# Replacements in a minibinder against bacterial 8-oxo-dGTP diphosphatase

The target is a bacterial 8-oxo-dGTP diphosphatase.

Target sequence: MARAYARRVPYAPVLTTLAYVVRDGQVLMCHRIARDTDEQYGKWNGLGGKLEQSEDAAAGIIRELAEEAGIVPTAMTLRGTLNWPGFSGPDGHVFGLVFLVTAFEGEPPQRNVEGELRWVPLEDLMDLDMWEGDRHFLPLLFDDDPRPFHAVIPYAAGRPTGVTVTRL

Starting binder sequence: SLEEQRRENMIRLFDLAKQLRALYQAFGDNLGDEERVAEIEAAIEEVKRQIRETLERLAEIAYRMQ

Folding the sequences together gives this model.
Amino acid sequence: MARAYARRVPYAPVLTTLAYVVRDGQVLMCHRIARDTDEQYGKWNGLGGKLEQSEDAAAGIIRELAEEAGIVPTAMTLRGTLNWPGFSGPDGHVFGLVFLVTAFEGEPPQRNVEGELRWVPLEDLMDLDMWEGDRHFLPLLFDDDPRPFHAVIPYAAGRPTGVTVTRL
Amino acid sequence: SLEEQRRENMIRLFDLAKQLRALYQAFGDNLGDEERVAEIEAAIEEVKRQIRETLERLAEIAYRMQ
């Protein structure tokens, strides 16, 4: 009786924002080299982080860019959404809101406390050492389709197992 | 006025971001000096705290302007 239709637990991923700041055909990337105990050591990432309880997505992006790169976005677009079920283990899920930032005030420093900040040409992005899952969505950020992408990238044992993409 | 307060807080936010950029530069310039790095990291955290306060004020102003 109760086994077949037990209580349903709502899907409750960690909410994150991702910001890809673009200038003159280049993307601002963080090269994580501050601590060799960092699980991301040597990886290249976009900017961003976890949303806080009182933030909408725009507020989160503004805070993360101010804190990580000392810049304030003045034009940005929601480029897509990412659902990473199992990213942090079988019950550890992450959901990301991906923004392209096309205008900003300020100049990023050459580094922050996590690593180096570098402008990387678009044509060189896929040559960077990045998380395997990021390789599935980065091409979608800069393709010719103006519609936002919406993707699910499930993880098992620390690796992506597929990708599905919807555009509307 | 609320519009004047918004403008003042936006200017504050831009100034704090500029301060943070300078602190990150100082952080990179002093790698290897543990005492100096700790002082700079503390200053970074204080500027981040002020950024958060400024963003909270901007959010409150936006709510009141509706």

All structures and binding changes here are computed predictions, not laboratory measurements.

## K48→Q

The K48→Q variant is predicted to bind more weakly than the starting binder, which remains the working design. On binder helix 2, K48 lies against target E67. Glutamine keeps that contact and adds a hydrogen bond to the glutamate's backbone, but binder Y24 stops resting against E67. Losing a positive charge beside an acidic residue may cost more than the new bond returns.

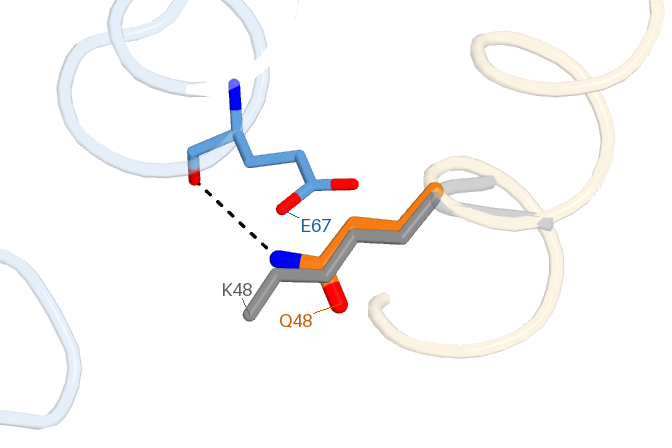
K48→Q beside target E67, with the old side chain gray, the new one orange and target residues blue. Dashes in these pictures mark polar contacts in a single prediction; some don't hold up in repeat predictions, and the text doesn't count them.

## M10→R + F14→M

M10→R + F14→M is expected to improve binding. On binder helix 1, M10 has no consistent partner, whereas arginine grazes target V72, T74 and E105. Methionine at 14 preserves the phenylalanine's contacts with target V72 and E105. A positive charge near that glutamate plausibly helps, but neither replacement is tested alone. Both enter the working design.

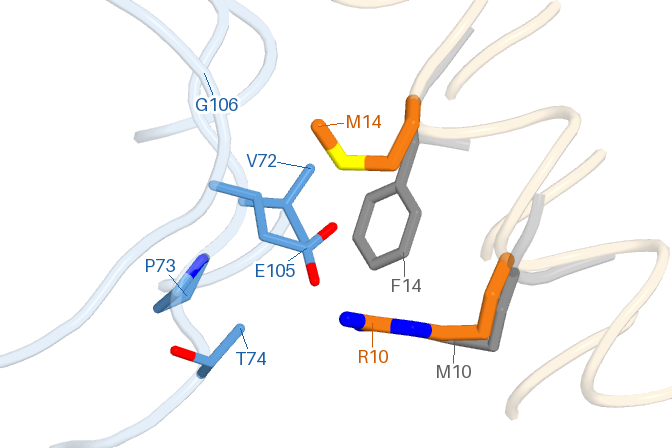
M10→R + F14→M near target V72, T74 and E105.

## R21→H + Y24→R

As a result of R21→H + Y24→R, predicted affinity falls sharply. In the working design, these helix 1 residues both touch target P109 and hydrogen-bond to the target backbone, R21 at E107 and Y24 at E67. The variant cannot be placed reliably, so its contacts are unknown. Histidine may lack the reach needed at 21, and arginine the ring needed at 24. Neither is kept.

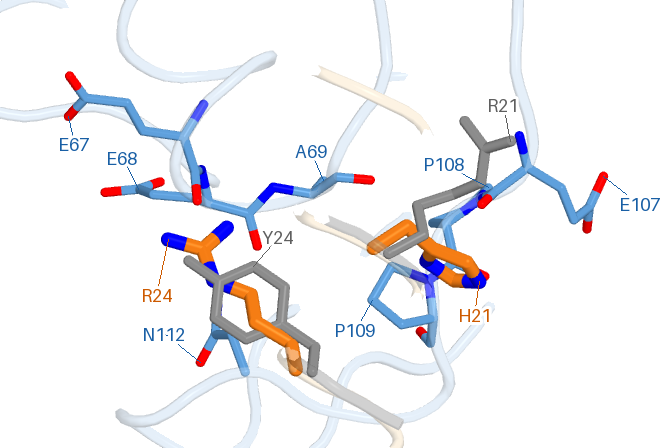
R21→H + Y24→R laid onto the working design's pose, near target E67, E107 and P109.

## R10→Q + M14→K

With R10→Q + M14→K, modelled binding holds about steady. Glutamine gives up the light contacts of binder R10, while lysine at 14 leaves target V72 and forms a salt bridge with target E105. The positive charge effectively moves one helical turn, so gains and losses may cancel. The working design keeps R10 and M14.

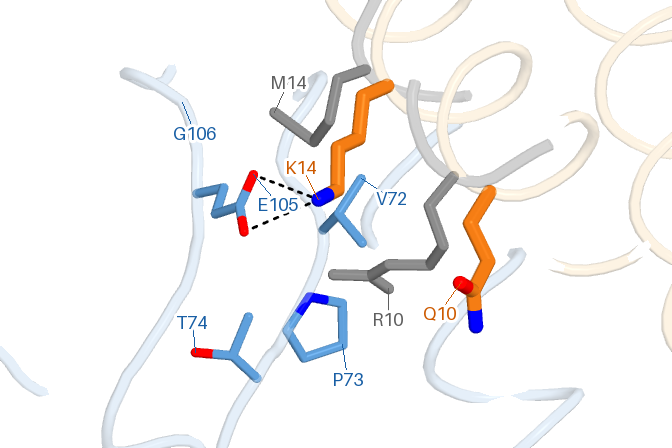
R10→Q + M14→K near target V72, T74 and E105.

## M14→W

The M14→W variant is a much weaker predicted binder than the working design and is set aside. Tryptophan still meets target E105, but exchanges target V72 for G106. Phenylalanine, methionine and lysine are all accommodated here, lysine even without touching V72, so the bulk of the rigid double ring seems a likelier cause than the lost contact alone.

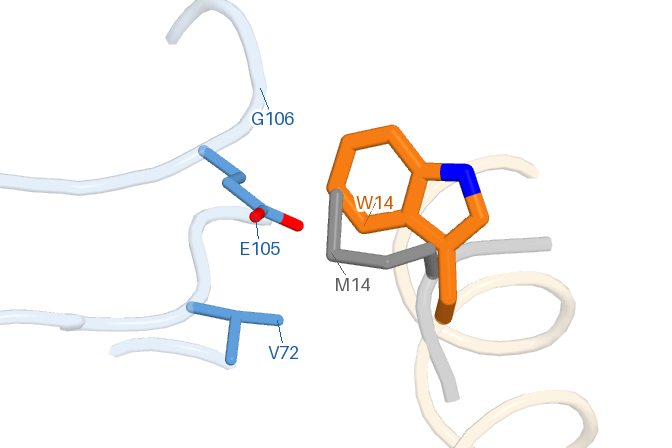
M14→W beside target V72, E105 and G106.

## K48→S

K48→S is expected to weaken binding greatly, so lysine stays. No dependable bound arrangement emerges for this variant. Serine is uncharged and probably too short to lie along target E67 as lysine does. Together with the milder loss for glutamine, this suggests that both length and charge matter at binder position 48.

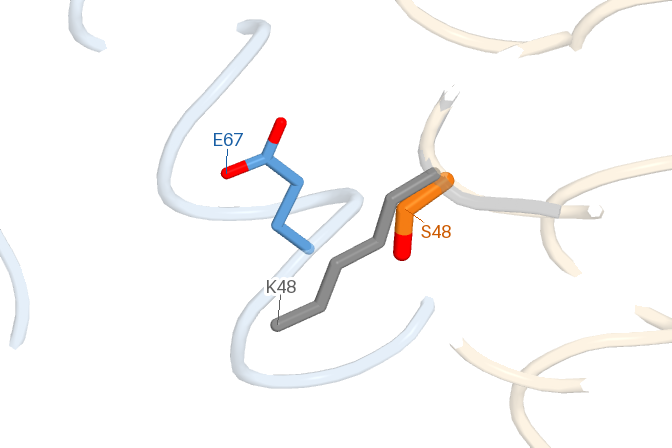
K48→S beside target E67.

## Y24→H + L31→E

Computed affinity drops steeply as a result of Y24→H + L31→E, and neither is adopted. Histidine retains the tyrosine's hydrogen bond to the target E67 backbone and its contacts with target P109, N112 and V113. In the binder's loop, glutamate at 31 turns a faint contact with target R111 into a salt bridge, while binder F27 loses its hold on that arginine. These modest changes do not readily explain so large a loss.

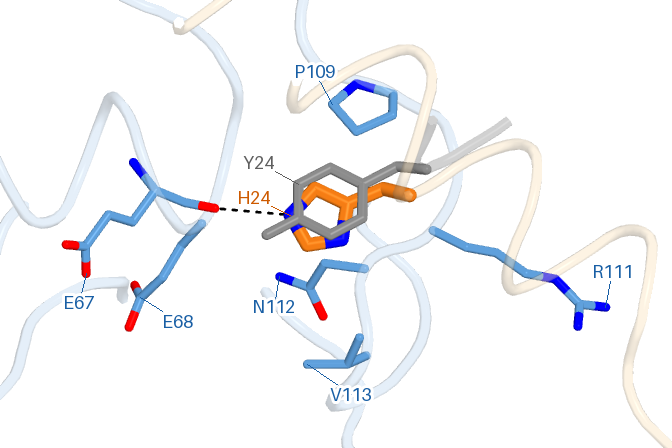
Y24→H among target E67, P109, N112 and V113.

## Y24→W

With Y24→W, predicted binding weakens severely, and the working design keeps its tyrosine. Binder Y24 fits against target P109, N112 and V113 while bonding to the backbone of target E67. The tryptophan variant has no trustworthy placement. Its larger ring and different hydrogen-bonding geometry may not suit that niche, so being aromatic is apparently not enough.

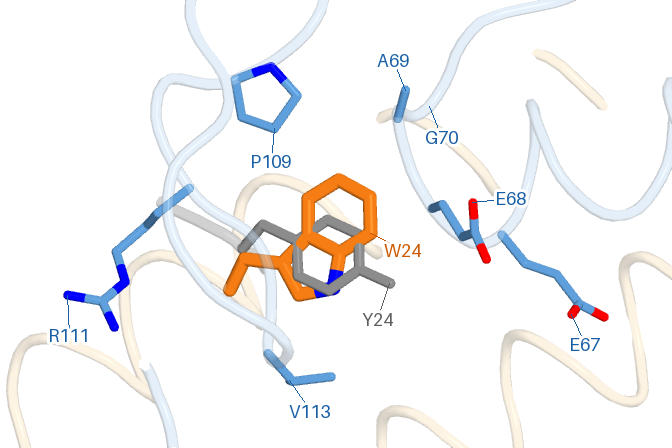
Y24→W near target E67, P109 and V113.

## A17→V

The A17→V variant is predicted to be a stronger binder and becomes the working design. Alanine, in the middle of binder helix 1, touches only target G70. Valine also reaches target A66, although binder R52 ceases to lean on target R63. Glycine and alanine leave room on a protein's surface, and the added methyl groups probably fill some of it.

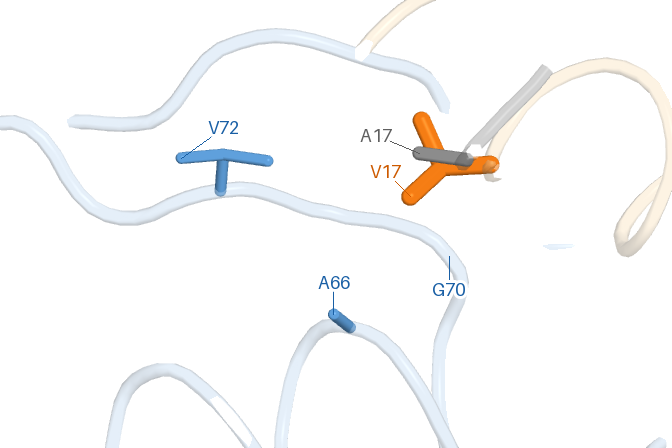
A17→V facing target A66, G70 and V72.

## V17→I + L31→M

V17→I + L31→M is expected to weaken binding substantially and is not carried forward. Isoleucine meets target A66 and G70 just as valine does, while position 31 trades its glancing contact with target R111 for target A34. Binder R52 regains target R63, but binder L13 and M14 both lose target V72. A salt bridge that the working design now makes from R10 to target E105 also disappears. Either replacement could be shifting helix 1.

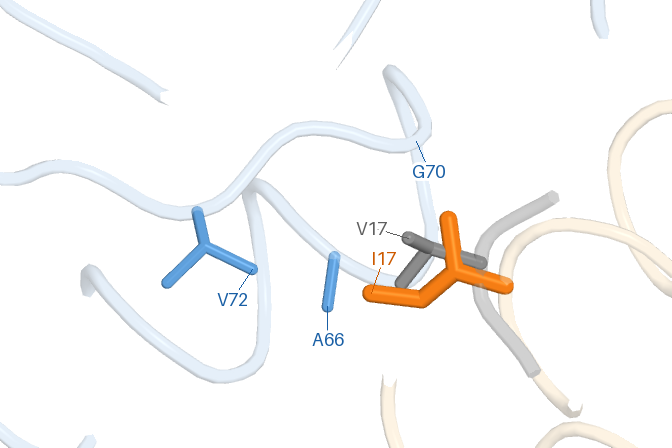
V17→I facing target A66, G70 and V72.

## Q5→M + V17→F

As a result of Q5→M + V17→F, modelled affinity increases, and both join the working design. Phenylalanine keeps target A66 and G70 and extends across I71 and V72. Elsewhere, binder M14 leaves target V72, and binder R52 settles against target R63 as binder L55 leaves it. Position 5, early in helix 1, has no lasting target contact before or after. The ring's wider nonpolar coverage is therefore the likelier explanation, though this pair cannot establish it.

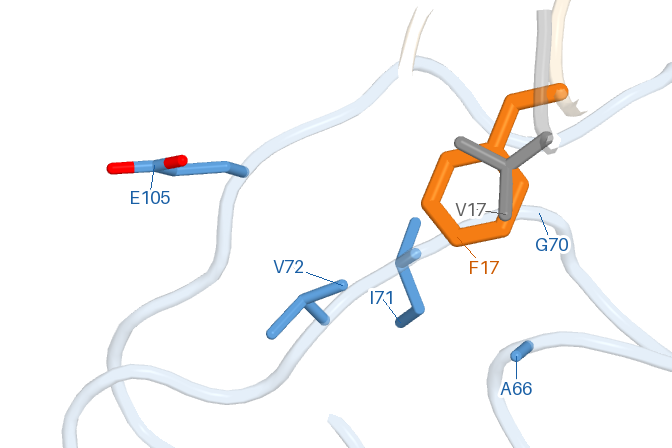
V17→F facing target A66, G70, I71 and V72.

## F17→A

With F17→A, computed binding weakens dramatically, so phenylalanine stays. Alanine keeps target G70 but gives up A66, I71 and V72, while binder L55 returns to target R63. Because binder M5 is still present, this variant isolates position 17 and supports the idea that covering this patch matters.

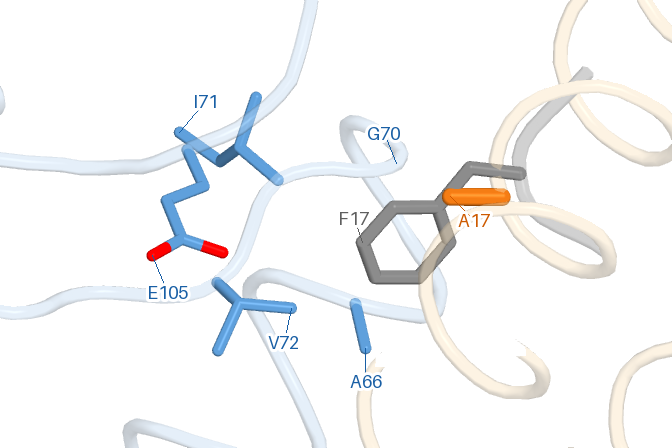
F17→A facing target A66, G70, I71 and V72.

## F27→Y + G28→R

The F27→Y + G28→R variant is predicted to bind far more weakly than the working design and is dropped. At the end of binder helix 1, F27 rests on target R111 and V113, and G28 just brushes R111. The variant's position on the target is uncertain. The new arginine might repel target R111, or the tyrosine's hydroxyl might be hard to accommodate.

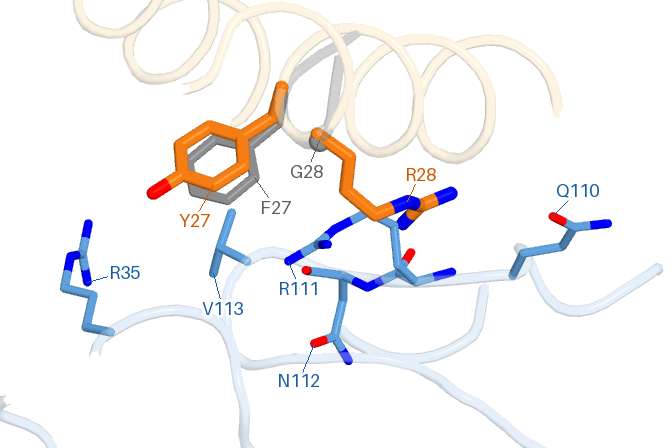
F27→Y + G28→R laid onto the working design's pose, near target R111 and V113.

## F17→R + A26→E

F17→R + A26→E is expected to impair binding severely, and neither is retained. Binder A26, on helix 1, has no regular target partner, whereas F17 covers target A66, G70, I71 and V72. Putting a charge on that largely nonpolar patch is a plausible cause, but the variant yields no reliable complex, and the glutamate could also contribute.

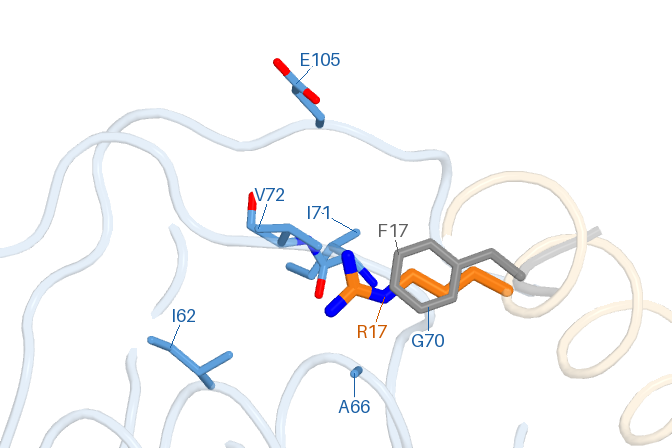
F17→R laid onto the working design's pose, near target A66, G70, I71 and V72.

## R21→V + E41→I

Predicted affinity decreases greatly as a result of R21→V + E41→I, leaving the working design unchanged. Valine keeps target P109 but loses the arginine's backbone hydrogen bond and salt bridge with target E107. Binder L13 also slips off target V72. Position 41, on binder helix 2, makes no stable target contact in either form, so the lost polar interactions are the more probable cause.

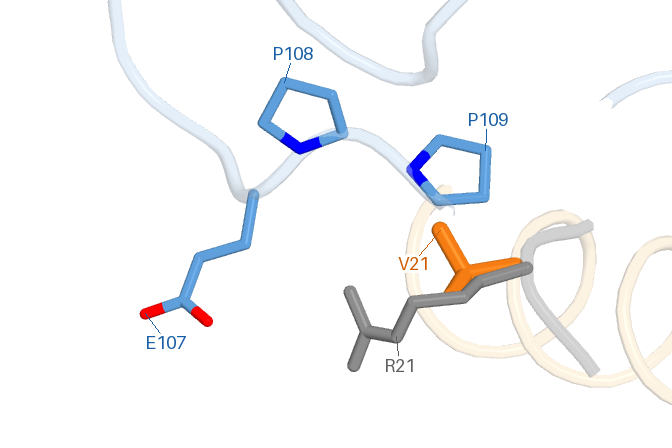
R21→V beside target E107, P108 and P109.

## L13→M

With L13→M, modelled binding stays about the same, and leucine is retained. On binder helix 1, methionine only skims target V72, where leucine sits more firmly. Binder L55 gains contact with target R63 while binder F27 loses target R111, and these small shifts may balance.

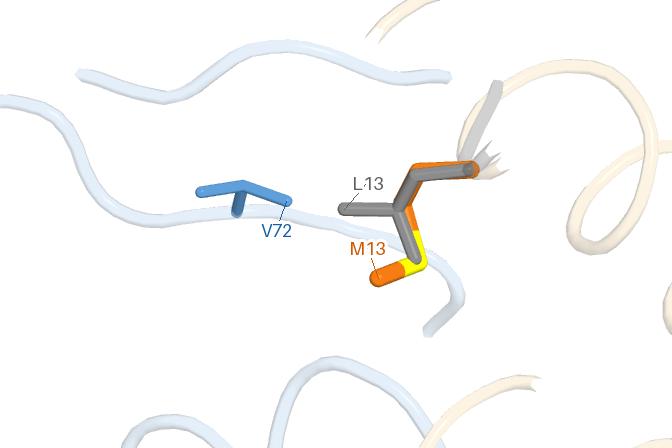
L13→M beside target V72.

## Q25→L + R52→Q

The Q25→L + R52→Q variant is computed to be a far weaker binder than the working design and is not kept. Binder Q25, on helix 1, scarcely reaches target Q110. Binder R52, on helix 2, forms salt bridges with target E52 and E67, despite lying against the like-charged target R63. Neutral glutamine cannot make those bridges, which probably explains the loss, although the replacements are not separated and the variant's bound geometry is unresolved.

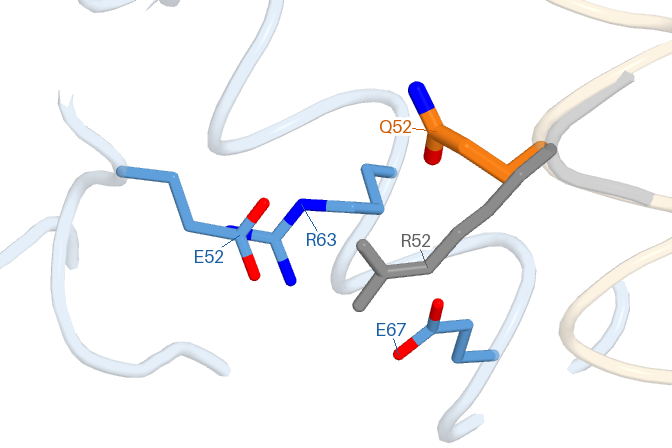
R52→Q laid onto the working design's pose, near target E52, R63 and E67.

## The final design and what the target wants

The best design overall carries Q5→M + M10→R + F14→M + A17→F. It is predicted to bind far better than the starting binder, with a confidently modelled interface.

Final binder sequence: SLEEMRRENRIRLMDLFKQLRALYQAFGDNLGDEERVAEIEAAIEEVKRQIRETLERLAEIAYRMQ

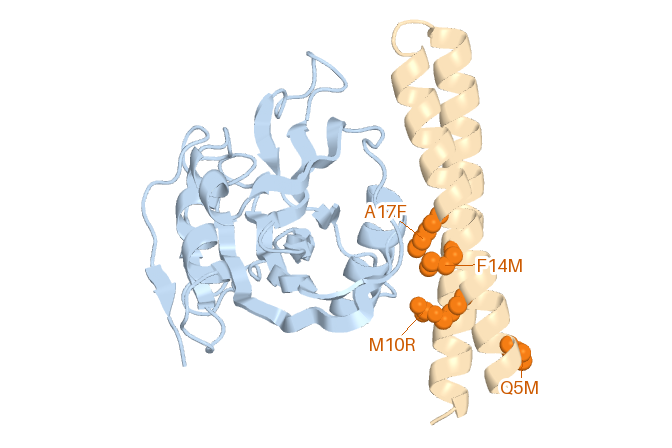
The final complex, with the target pale blue, the binder pale orange and side chains that differ from the start as orange spheres.

The predictions favor a nonpolar face on binder helix 1. Phenylalanine at 17 spans target A66, G70, I71 and V72, flanked by binder L13 on target V72 and binder L20 on target E67. Farther along, tyrosine at 24 bonds to the target E67 backbone and, with binder F27, lies against the target loop from P109 to V113.

Around that face, they favor long, positive side chains beside the target's glutamates: binder R21 at target E107, binder K48 at target E67, and binder R52 at target E52 and E67. Near target E105 there is more freedom, since designs with the charge at binder position 10 or 14 fare similarly.

The clearest things to avoid in the binder are tryptophan at 14 or 24, alanine at 17, and glutamine or serine at 48. Paired replacements also argue, less directly, against a charge at 17, removing the arginines at 21 and 52, or disturbing the end of helix 1 and its loop. An added hydrogen bond or salt bridge does not by itself ensure better predicted binding, so weigh each against what the replacement takes away.